Side-chain replacements in a nanobody against a PAS domain S-box protein

The target was a PAS domain S-box protein from Pseudomonas viridiflava.

Target sequence, possibly a single domain: LQLSEEKFAKAFHASPDGLTISRVRDGVILEVNEGFSRITGYTEKQCLERSTLDLGIWADLSERQAVIEHIKRHGSVHEFRTRIRGSEGNIRLCELSAHPVLIDGEGCLLTISRDVT

Starting nanobody, numbered sequentially rather than by an antibody scheme: EVQLVESGGGLVQAGGSLRLSCAASGFTVSDDTMTWYRQAPGKEREWVAAILEYDIIIYADSVKGRFTISRDNSKNTVYLQMNSLKPEDTAVYYCNVGIMDGIFDSEQYWGQGTQVTVSS

Modelled complex:
């Protein structure tokens, strides 16, 4: 178990892409990596305990709904083009992949974002 | 008072089917993540299927394609349809709900479990 946790943490934080783990019900961010901070301009501290909805990261909320509907139909979403609003209001075009996971009994999304602006 | 009561377990031959039910009270099943776990003798409890908010469904690899989770909001009940059962599926099956008590606090509630035994 400890070895698996170490492997996950290393892969999560070493990834050049932006990664987050957030709760499905409310979008609250539980984990972020450096790649996400680079894309969005939000520090880890600014993200944790905040919702992706409250931070305004989704430039178009209908795209968030589309991602959720795709996951319901297909189990995940791959390389969905979406617009992400950064901390300074700047818009970045990202390819988003998302996978639902269960963490400590909580329904969560592991989200991978690649800046393609 | 949150309560979960599992039923539907039993003895079945390999290749057979069972449908488990988890009757809930004290909360609404459509609002929270509902998860089926199982625990075989001498092994750790493991999740097998979950239905998340927005009806997003996930399965453990070992049961994908054989098990189907669903919920019936009119009966406040979650189901686990288990098909193509194998002896390896023998376990006590538990229903679980995580209910938020604050932004970062959640409480886990468990049923008492229902035994599923799959014979060769």
């Amino acid at each position: 178990l400890q070895l698996s946790e170490e492997k996950f943490a290393k892969a999560f934080h070493a990834s050049p892409d932006g990664l987050t783990i957030s709760r499905v019900r409310d979008g609250v961010i539980l984990e972020v990596n450096e790649g996400f901070s680079r894309i969005t301009g939000y520090t880890e501290k600014q993200c944790l305990e905040r919702s992706t909805l409250d931070l305004g990261i989704w430039a178009d909320l209908s795209e968030r709904q589309a991602v959720i509907e795709h996951i319901k139909r297909h189990g995940s979403v791959h390389e969905f083009r979406t617009r992400i609003r950064g901390s300074e209001g700047n818009i970045r075009l990202c390819e988003l992949s998302a996978h639902p996971v269960l963490i400590d009994g909580e329904g969560c999304l592991l989200t991978i974002s690649r800046d393609v602006t | 008072e949150v309560q979960l009561v599992e039923s539907g377990g039993g003895l079945v031959q390999a290749g057979g089917s069972l449908r488990l039910s988890c009757a809930a009270s004290g909360f609404t099943v459509s609002d929270d993540t509902m998860t089926w776990y199982r625990q075989a003798p001498g092994k750790e409890r493991e999740w097998v299927a979950a239905i998340l908010e927005y009806d997003i469904i996930i399965y453990a690899d070992s049961v994908k394609g054989r098990f189907t989770i669903s919920r019936d909001n009119s009966k406040n009940t979650v189901y686990l349809q288990m098909n193509s059962l194998k002896p390896e599926d023998t376990a006590v099956y538990y229903c679980n709900v995580g209910i938020m008590d604050g932004i970062f606090d959640s409480e886990q509630y468990w049923g008492q479990g229902t035994q599923v035994t799959v014979s060769s």

All structures and binding effects here were computed, and none was tested by experiment.

1. With D31Q+T35M+I56Y+I58M in place, predicted binding was far weaker than for the starting nanobody, which remained the parent sequence. In the parent, the binder's Ile56 rested on target Ile71 and Pro100, its Ile58 lay along target Pro100, Val101 and Leu102, and its Thr35 also met Leu102. Binder Asp31 only grazed target Arg25. The candidate could not be placed reliably on the target. Bulkier or longer side chains may have crowded this hydrophobic patch, but no single replacement could be blamed.

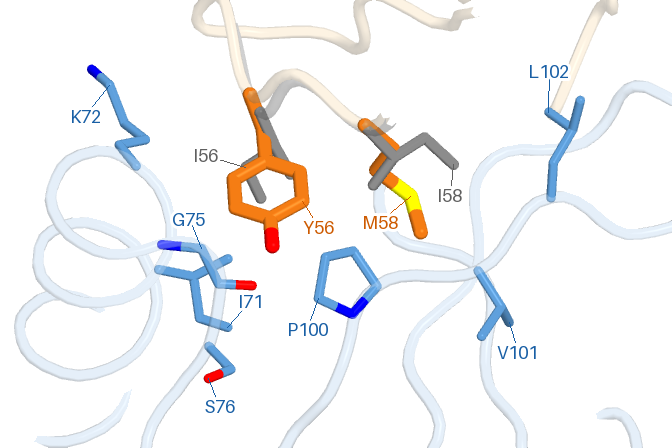
I58M and I56Y laid onto the parent's pose near target Ile71, Pro100 and Leu102, with old side chains gray, new ones orange and target residues blue. In every panel, a dashed line is a polar contact in that particular model; the text goes by what most predictions agree on, which may be fewer bonds.

2. One would have expected the I103P candidate to bind about as tightly as the parent sequence, which was kept. Ile103, in the binder's CDR3, hydrogen-bonded to target Arg23 through its backbone, and proline did the same, presumably because it still offered a carbonyl oxygen. A hydrogen bond from binder Thr33 to the backbone of target Gly107 disappeared at no evident cost.

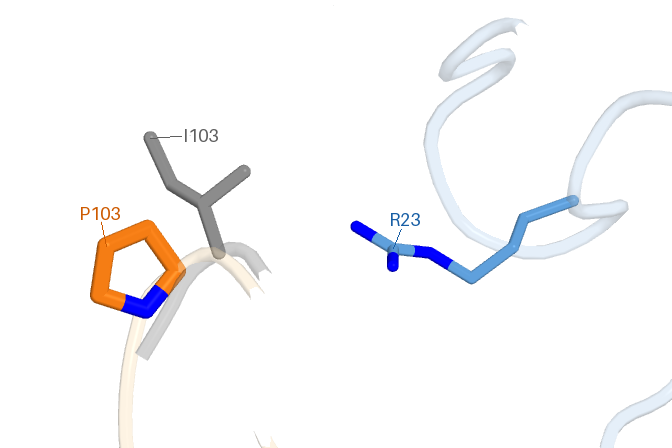
I103P beside target Arg23.

3. The modeled effect of Y54L+I103P on binding, judged against the parent sequence, was neutral, and neither replacement was carried forward. In the binder's CDR2, Leu54 sat against target Val24 and Ile68 just as Tyr54 had, while proline again preserved the backbone bond to target Arg23. This suggested that an aliphatic side chain could serve those nonpolar neighbors about as well as an aromatic ring.

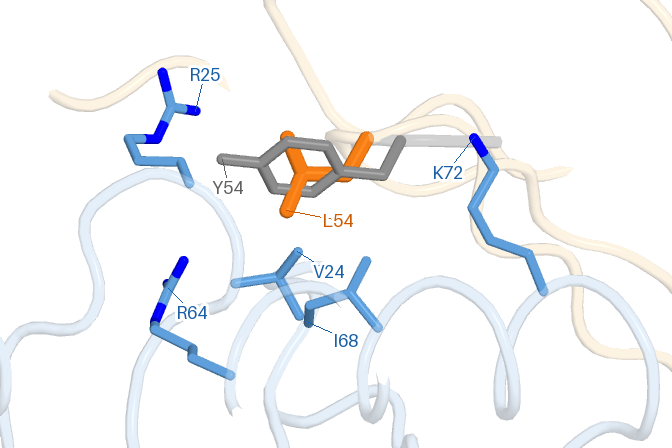
Y54L near target Val24, Arg64 and Ile68.

4. The predicted binding outcome for T33Y+E53Y+F104H+S106N was a large loss relative to the parent sequence. Before the change, binder Thr33 bonded to the backbone of target Gly107, binder Glu53 leaned on target Arg25, and binder Phe104 leaned on target Glu49. The binder's Ser106 just brushed target Glu106. No dependable complex emerged for the candidate, so its contacts could not be compared. The new tyrosines may have been hard to accommodate, although that remained a guess.

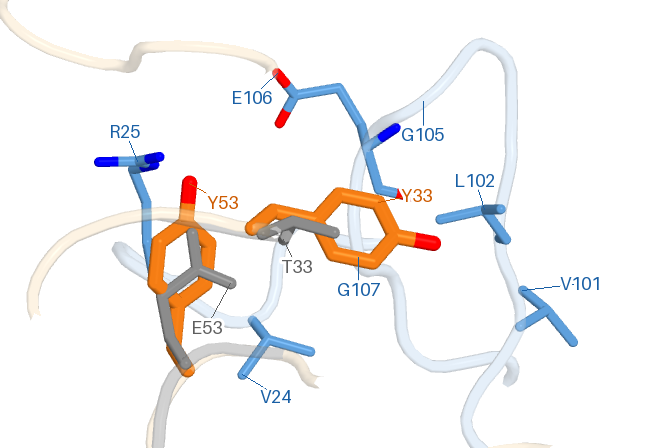
T33Y and E53Y superimposed on the parent's pose near target Arg25, Leu102 and Gly107.

5. Under T33V+I56L+I58F+F104I, computed affinity fell far below that of the parent sequence. Valine lacked the hydroxyl with which binder Thr33 probably reached target Gly107. The other replacements reshaped hydrophobic side chains that had touched target Ile71, the strand from Pro100 to Leu102, and Glu49. The candidate's binding position was uncertain and the cause unresolved, but keeping those side chains hydrophobic was not enough to protect this combination.

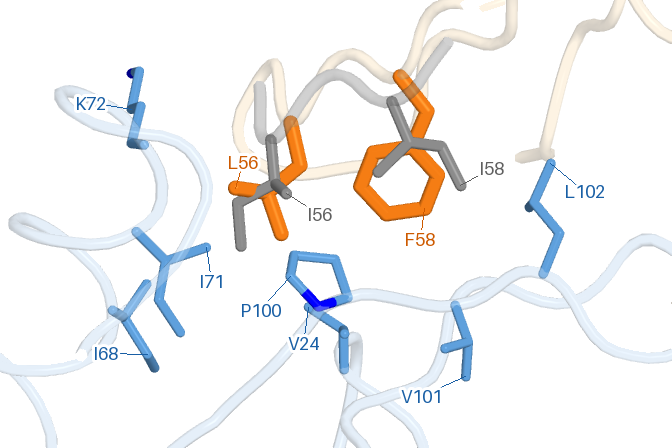
I56L and I58F with target Ile71, Pro100, Val101 and Leu102.

6. With T35M+I103Y in place, modeled binding was much weaker than for the parent sequence. Binder Thr35 had touched target Leu102, and the backbone of binder Ile103 had bonded to target Arg23. Afterward there was no trustworthy arrangement of the chains. T35M had also appeared in the first candidate, hinting that methionine fitted poorly beside Leu102, although the large tyrosine could equally have been responsible here.

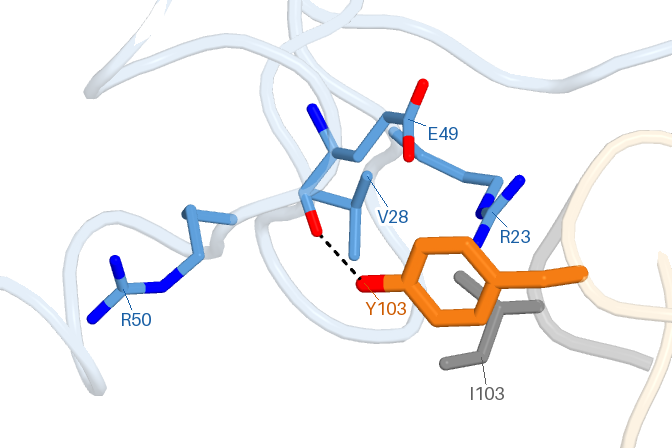
I103Y near target Arg23, Val28, Glu49 and Arg50.

7. The A50G candidate was expected to bind more weakly than the parent sequence. Ala50, in the binder's CDR2, rested against target Leu102, whereas glycine made no consistent contact. Binder Ile58 also lost touch with target Val101, and binder Ile103 lost its backbone bond to target Arg23. Removing just a methyl group may have left a gap and made the backbone more flexible, loosening the fit beyond the site itself.

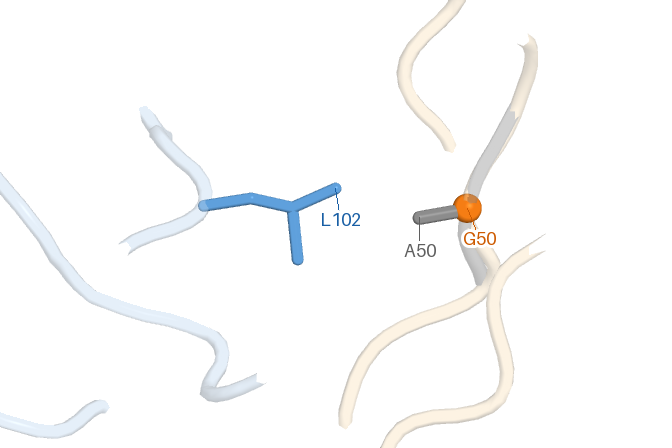
A50G beside target Leu102.

8. The predicted effect of M100Y on binding, judged against the parent sequence, was an improvement. Met100, in the binder's CDR3, had lain against target Arg25. Tyrosine kept that contact, extended to target Arg23 and Glu106, and hydrogen-bonded to the glutamate. It probably suited this charged surface because its ring could lie against arginine side chains while its hydroxyl served a polar partner. The gain came despite the loss of bonds from binder Thr33 and Gln108 to the target backbone at Gly107 and Asp104, respectively. This candidate became the parent sequence.

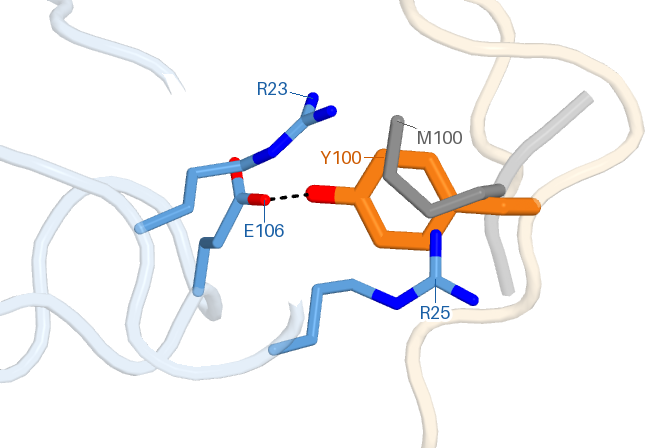
M100Y among target Arg23, Arg25 and Glu106.

9. For T33K+L52I+E53D+Y100F, the computed binding outcome was a heavy loss against the new parent sequence. Phenylalanine removed the hydroxyl that had likely bonded to target Glu106. Isoleucine moved the branch point of binder Leu52, which had rested on target Gly107, and aspartate shortened the side chain facing target Arg25. Lysine added length and charge where binder Thr33 had only skimmed target Leu102, Gly105 and Gly107. Without a credible structure for the complex, these possible causes could not be separated.

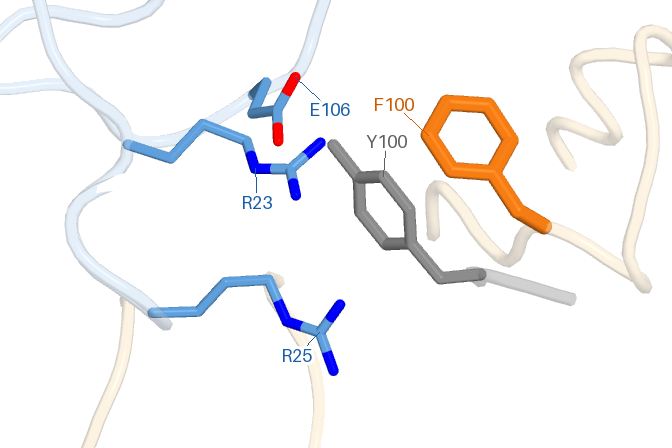
Y100F overlaid on the parent's pose with target Arg23, Arg25 and Glu106.

10. Under I56L+Y100N+I103W+Q108N, predicted affinity moved downward from that of the parent sequence. Binder Leu56 kept target Ile71 but exchanged Pro100 for Val24 and Lys72. Binder Asn100 touched only target Arg25, giving up the tyrosine's hold on Arg23 and Glu106. The binder's Trp103 lost the backbone bond to target Arg23 and found no stable partner, while its Asn108, like the glutamine, hardly reached target Asp104 and Gly105. The thinner CDR3 contacts offered a plausible explanation, though no replacement was isolated.

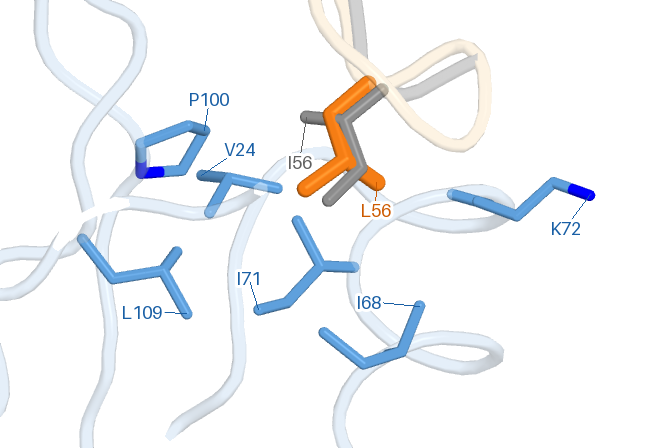
I56L near target Val24, Ile71, Lys72 and Pro100.

11. With I56F+S106K in place, predicted binding was stronger than for the parent sequence. Binder Phe56 retained target Ile71 and Pro100 and also reached Val24, Ile68 and Lys72, spanning the surface between helix and strand. In CDR3, Ser106 had made no lasting contact, but Lys106 formed a salt bridge with target Glu106. Binder Tyr100 also gained a hydrogen bond to target Arg23. Broader packing, complementary charge or both could have accounted for the gain, and both replacements entered the parent sequence.

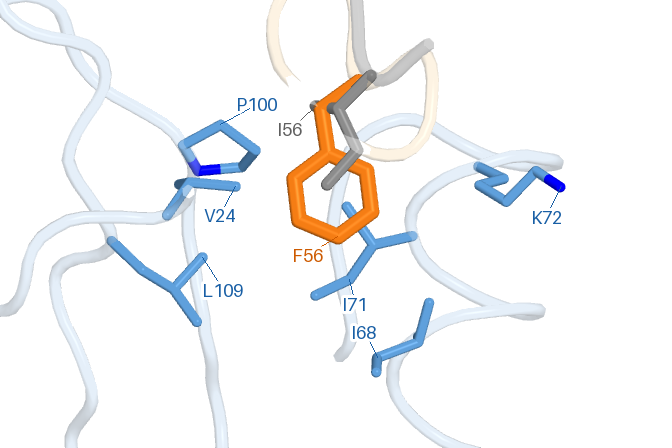
I56F among target Val24, Ile68, Ile71, Lys72 and Pro100.

12. One would have expected I58F+F104Y to bind far more weakly than the parent sequence. Binder Phe58 kept target Pro100 and Val101 and added Leu102, and binder Tyr104 stayed on target Glu49. Elsewhere, binder Asp32 gained a salt bridge with target Arg25, while binder Phe56 parted from target Ile68. These modest changes did not explain so large a decline, and added contacts were evidently no guarantee of a better prediction.

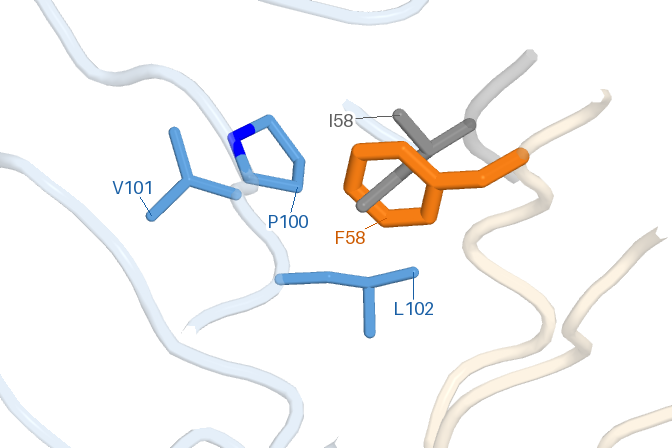
I58F along target Pro100, Val101 and Leu102.

13. The computed effect of Y54L alone on binding was neutral, and the parent sequence stayed as it was. Leucine again took over the tyrosine's contacts with target Val24 and Ile68. The neighboring binder Glu53 picked up target Val24 but also came near the like-charged target Glu106. As in the third candidate, position 54 appeared to need neither the ring nor its hydroxyl.

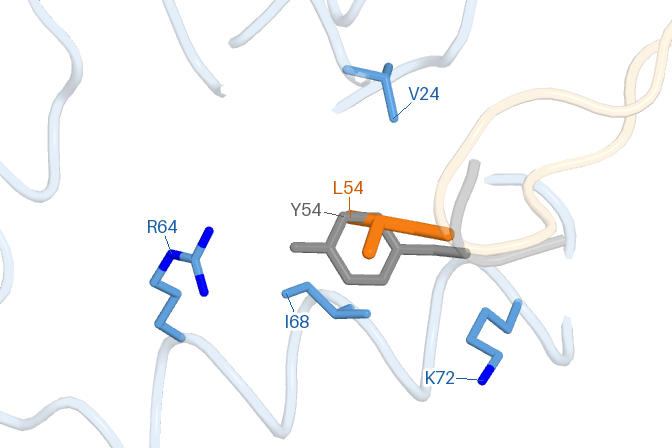
Y54L with target Val24, Arg64, Ile68 and Lys72.

14. The modeled binding outcome for L52F+Y54R+F56L+F104S was a large loss against the parent sequence. The nanobody shifted on the target. Its Phe52 reached beyond target Gly107 to Pro100 and Leu102, while its Ala50 came away from Leu102. Binder Arg54 left target Val24 and Ile68 and sat near the positive charge of target Arg64. Binder Leu56 kept target Val24, Ile71 and Lys72 but lost Ile68 and Pro100, and binder Ser104 no longer held target Glu49. Repulsion, crowding and reduced packing may all have contributed.

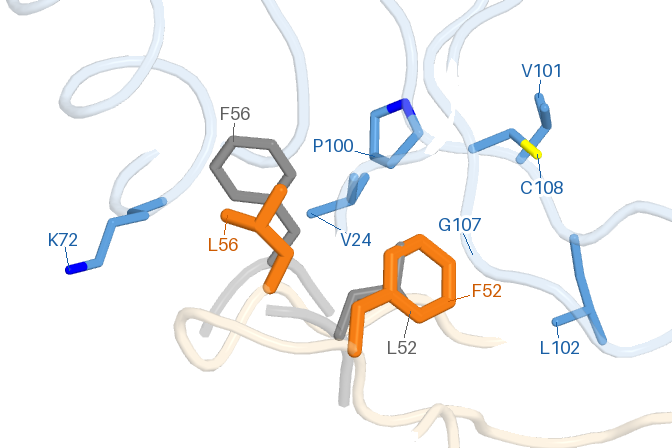
F56L and L52F near target Val24, Lys72, Pro100, Leu102 and Gly107.

15. Under D32Y+Y54L+G98L+D101R, predicted affinity rose above that of the parent sequence. In the binder's CDR1, Tyr32 lay against target Arg25, which the parent's aspartate had scarcely reached. In CDR3, Leu98 met target Glu106 where glycine had offered no side chain. Binder Leu54 kept target Val24 and Ile68, and binder position 101 had no regular partner before or after. The binder also gained a backbone bond from Asp31 to target Arg25, and contacts from Glu53 to target Val24 and Phe104 to target Val28, although its Tyr100 lost the hydrogen bond to target Arg23. Since Y54L alone had been neutral, the new packing at positions 32 and 98 seemed a likely source of the gain, though a charge effect from D101R remained possible. All four replacements passed into the parent sequence.

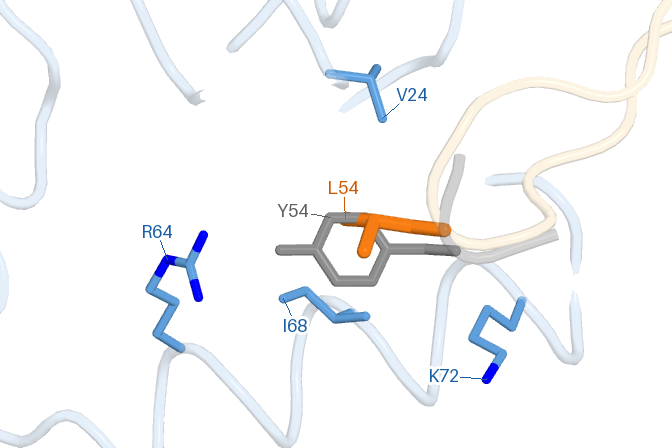
Y54L beside target Val24 and Ile68, with Arg64 and Lys72 also drawn.

16. With L52A+F56I in place, computed binding was far weaker than for the parent sequence. Binder Ala52 hardly reached target Gly107, on which leucine had rested. Binder Ile56 kept target Val24, Ile71 and Pro100 but lost Ile68 and Lys72 on the helix. The binder's Asp31 and Tyr32 also lost their interactions with target Arg25, and its Glu53 left target Val24. Shrinking both CDR2 side chains may therefore have removed support for CDR1 as well.

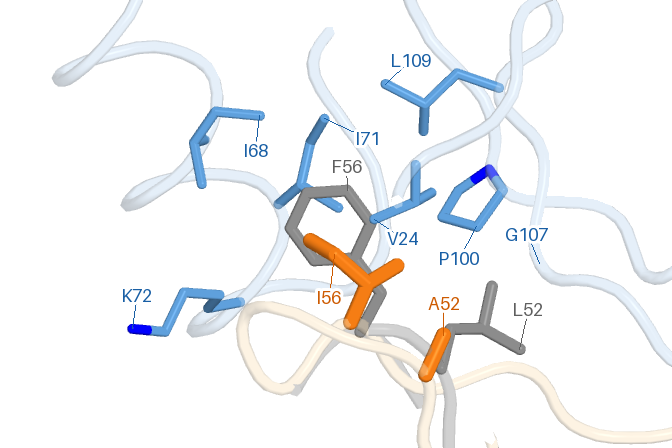
F56I and L52A with target Ile68, Ile71, Lys72, Pro100 and Gly107.

17. The L52T+L54I+I58G+Q108L candidate was expected to bind much more weakly than the parent sequence. Glycine removed the side chain that had covered target Pro100, Val101 and Leu102, and leucine could not reproduce a side-chain hydrogen bond from binder Gln108 to the backbone of target Asp104. The binder leucines facing target Gly107, Val24 and Ile68 both became beta-branched residues. The modeling settled on no convincing complex, so the share of each replacement stayed unknown.

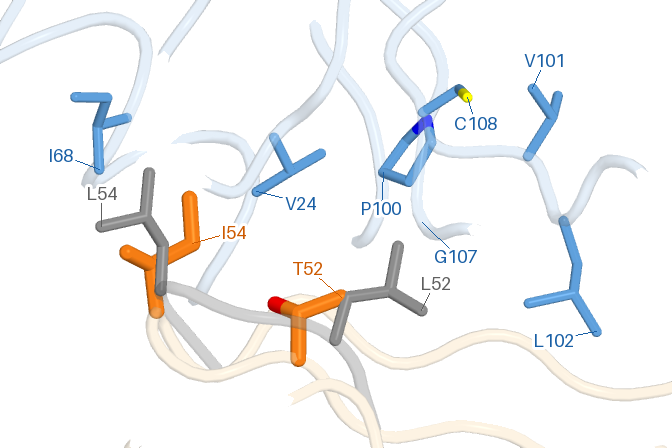
L54I and L52T laid onto the parent's pose near target Val24, Ile68 and Gly107.

18. The predicted effect of I58Y on binding, judged against the parent sequence, was a large reduction. Binder Ile58 had fitted along target Pro100, Val101 and Leu102, and this replacement alone left the nanobody without a well-defined binding position. Candidates carrying methionine, phenylalanine or glycine here had also fared badly, though always alongside other replacements. Together they suggested that this strand favored the particular size and branched shape of isoleucine.

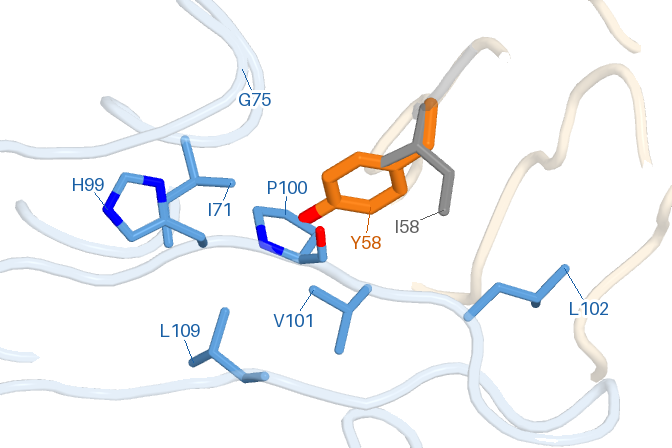
I58Y superimposed on the parent's pose near target Ile71, Pro100, Val101 and Leu102.

The best design overall was candidate 15, which carried D32Y+Y54L+I56F+G98L+M100Y+D101R+S106K relative to the starting nanobody. It was predicted to bind far better than the start, and its interface was modeled with confidence.

Final sequence: EVQLVESGGGLVQAGGSLRLSCAASGFTVSDYTMTWYRQAPGKEREWVAAILELDFIIYADSVKGRFTISRDNSKNTVYLQMNSLKPEDTAVYYCNVLIYRGIFDKEQYWGQGTQVTVSS

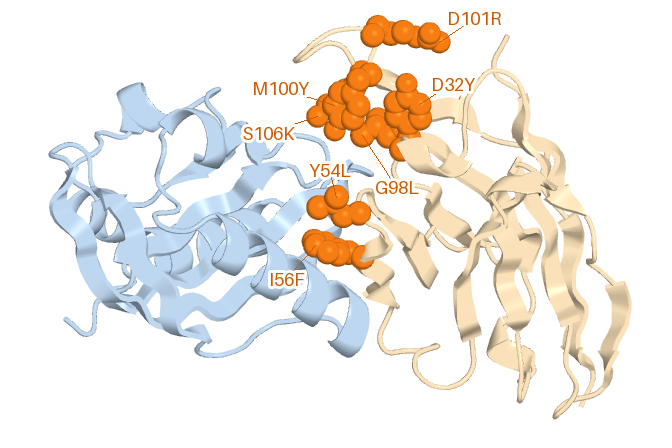
The whole final complex, with the target pale blue, the binder pale orange and side chains that differ from the start as orange spheres.

The predictions favored a binder with closely fitted hydrophobic side chains in CDR2. Its Phe56 spanned target Val24, Pro100 and the helix bearing Ile68, Ile71 and Lys72. Its Ile58, Ala50 and framework Trp47 gathered around target Leu102, and its Leu52 covered target Gly107. Either leucine or tyrosine served at binder position 54.

On the charged surface formed by target Arg23, Arg25 and Glu106, the predictions favored large side chains that combined packing with polar interactions. Binder Tyr100 had the clearest support, having helped on its own. The binder's Lys106 and Leu98 against target Glu106, and its Tyr32 against target Arg25, were supported only in combinations, as was its Phe56. Binder Phe104 covered target Val28 and Glu49, while binder position 103 acted through its backbone and tolerated proline.

The predictions argued most directly against glycine at binder position 50 and tyrosine at 58. With less certainty, because the replacements came in groups, they also disfavored other substitutes for the binder's Ile58, changes to its Thr33, Thr35, Leu52 or Phe104, a smaller side chain in place of its Phe56, and a positive charge at position 54 near target Arg64.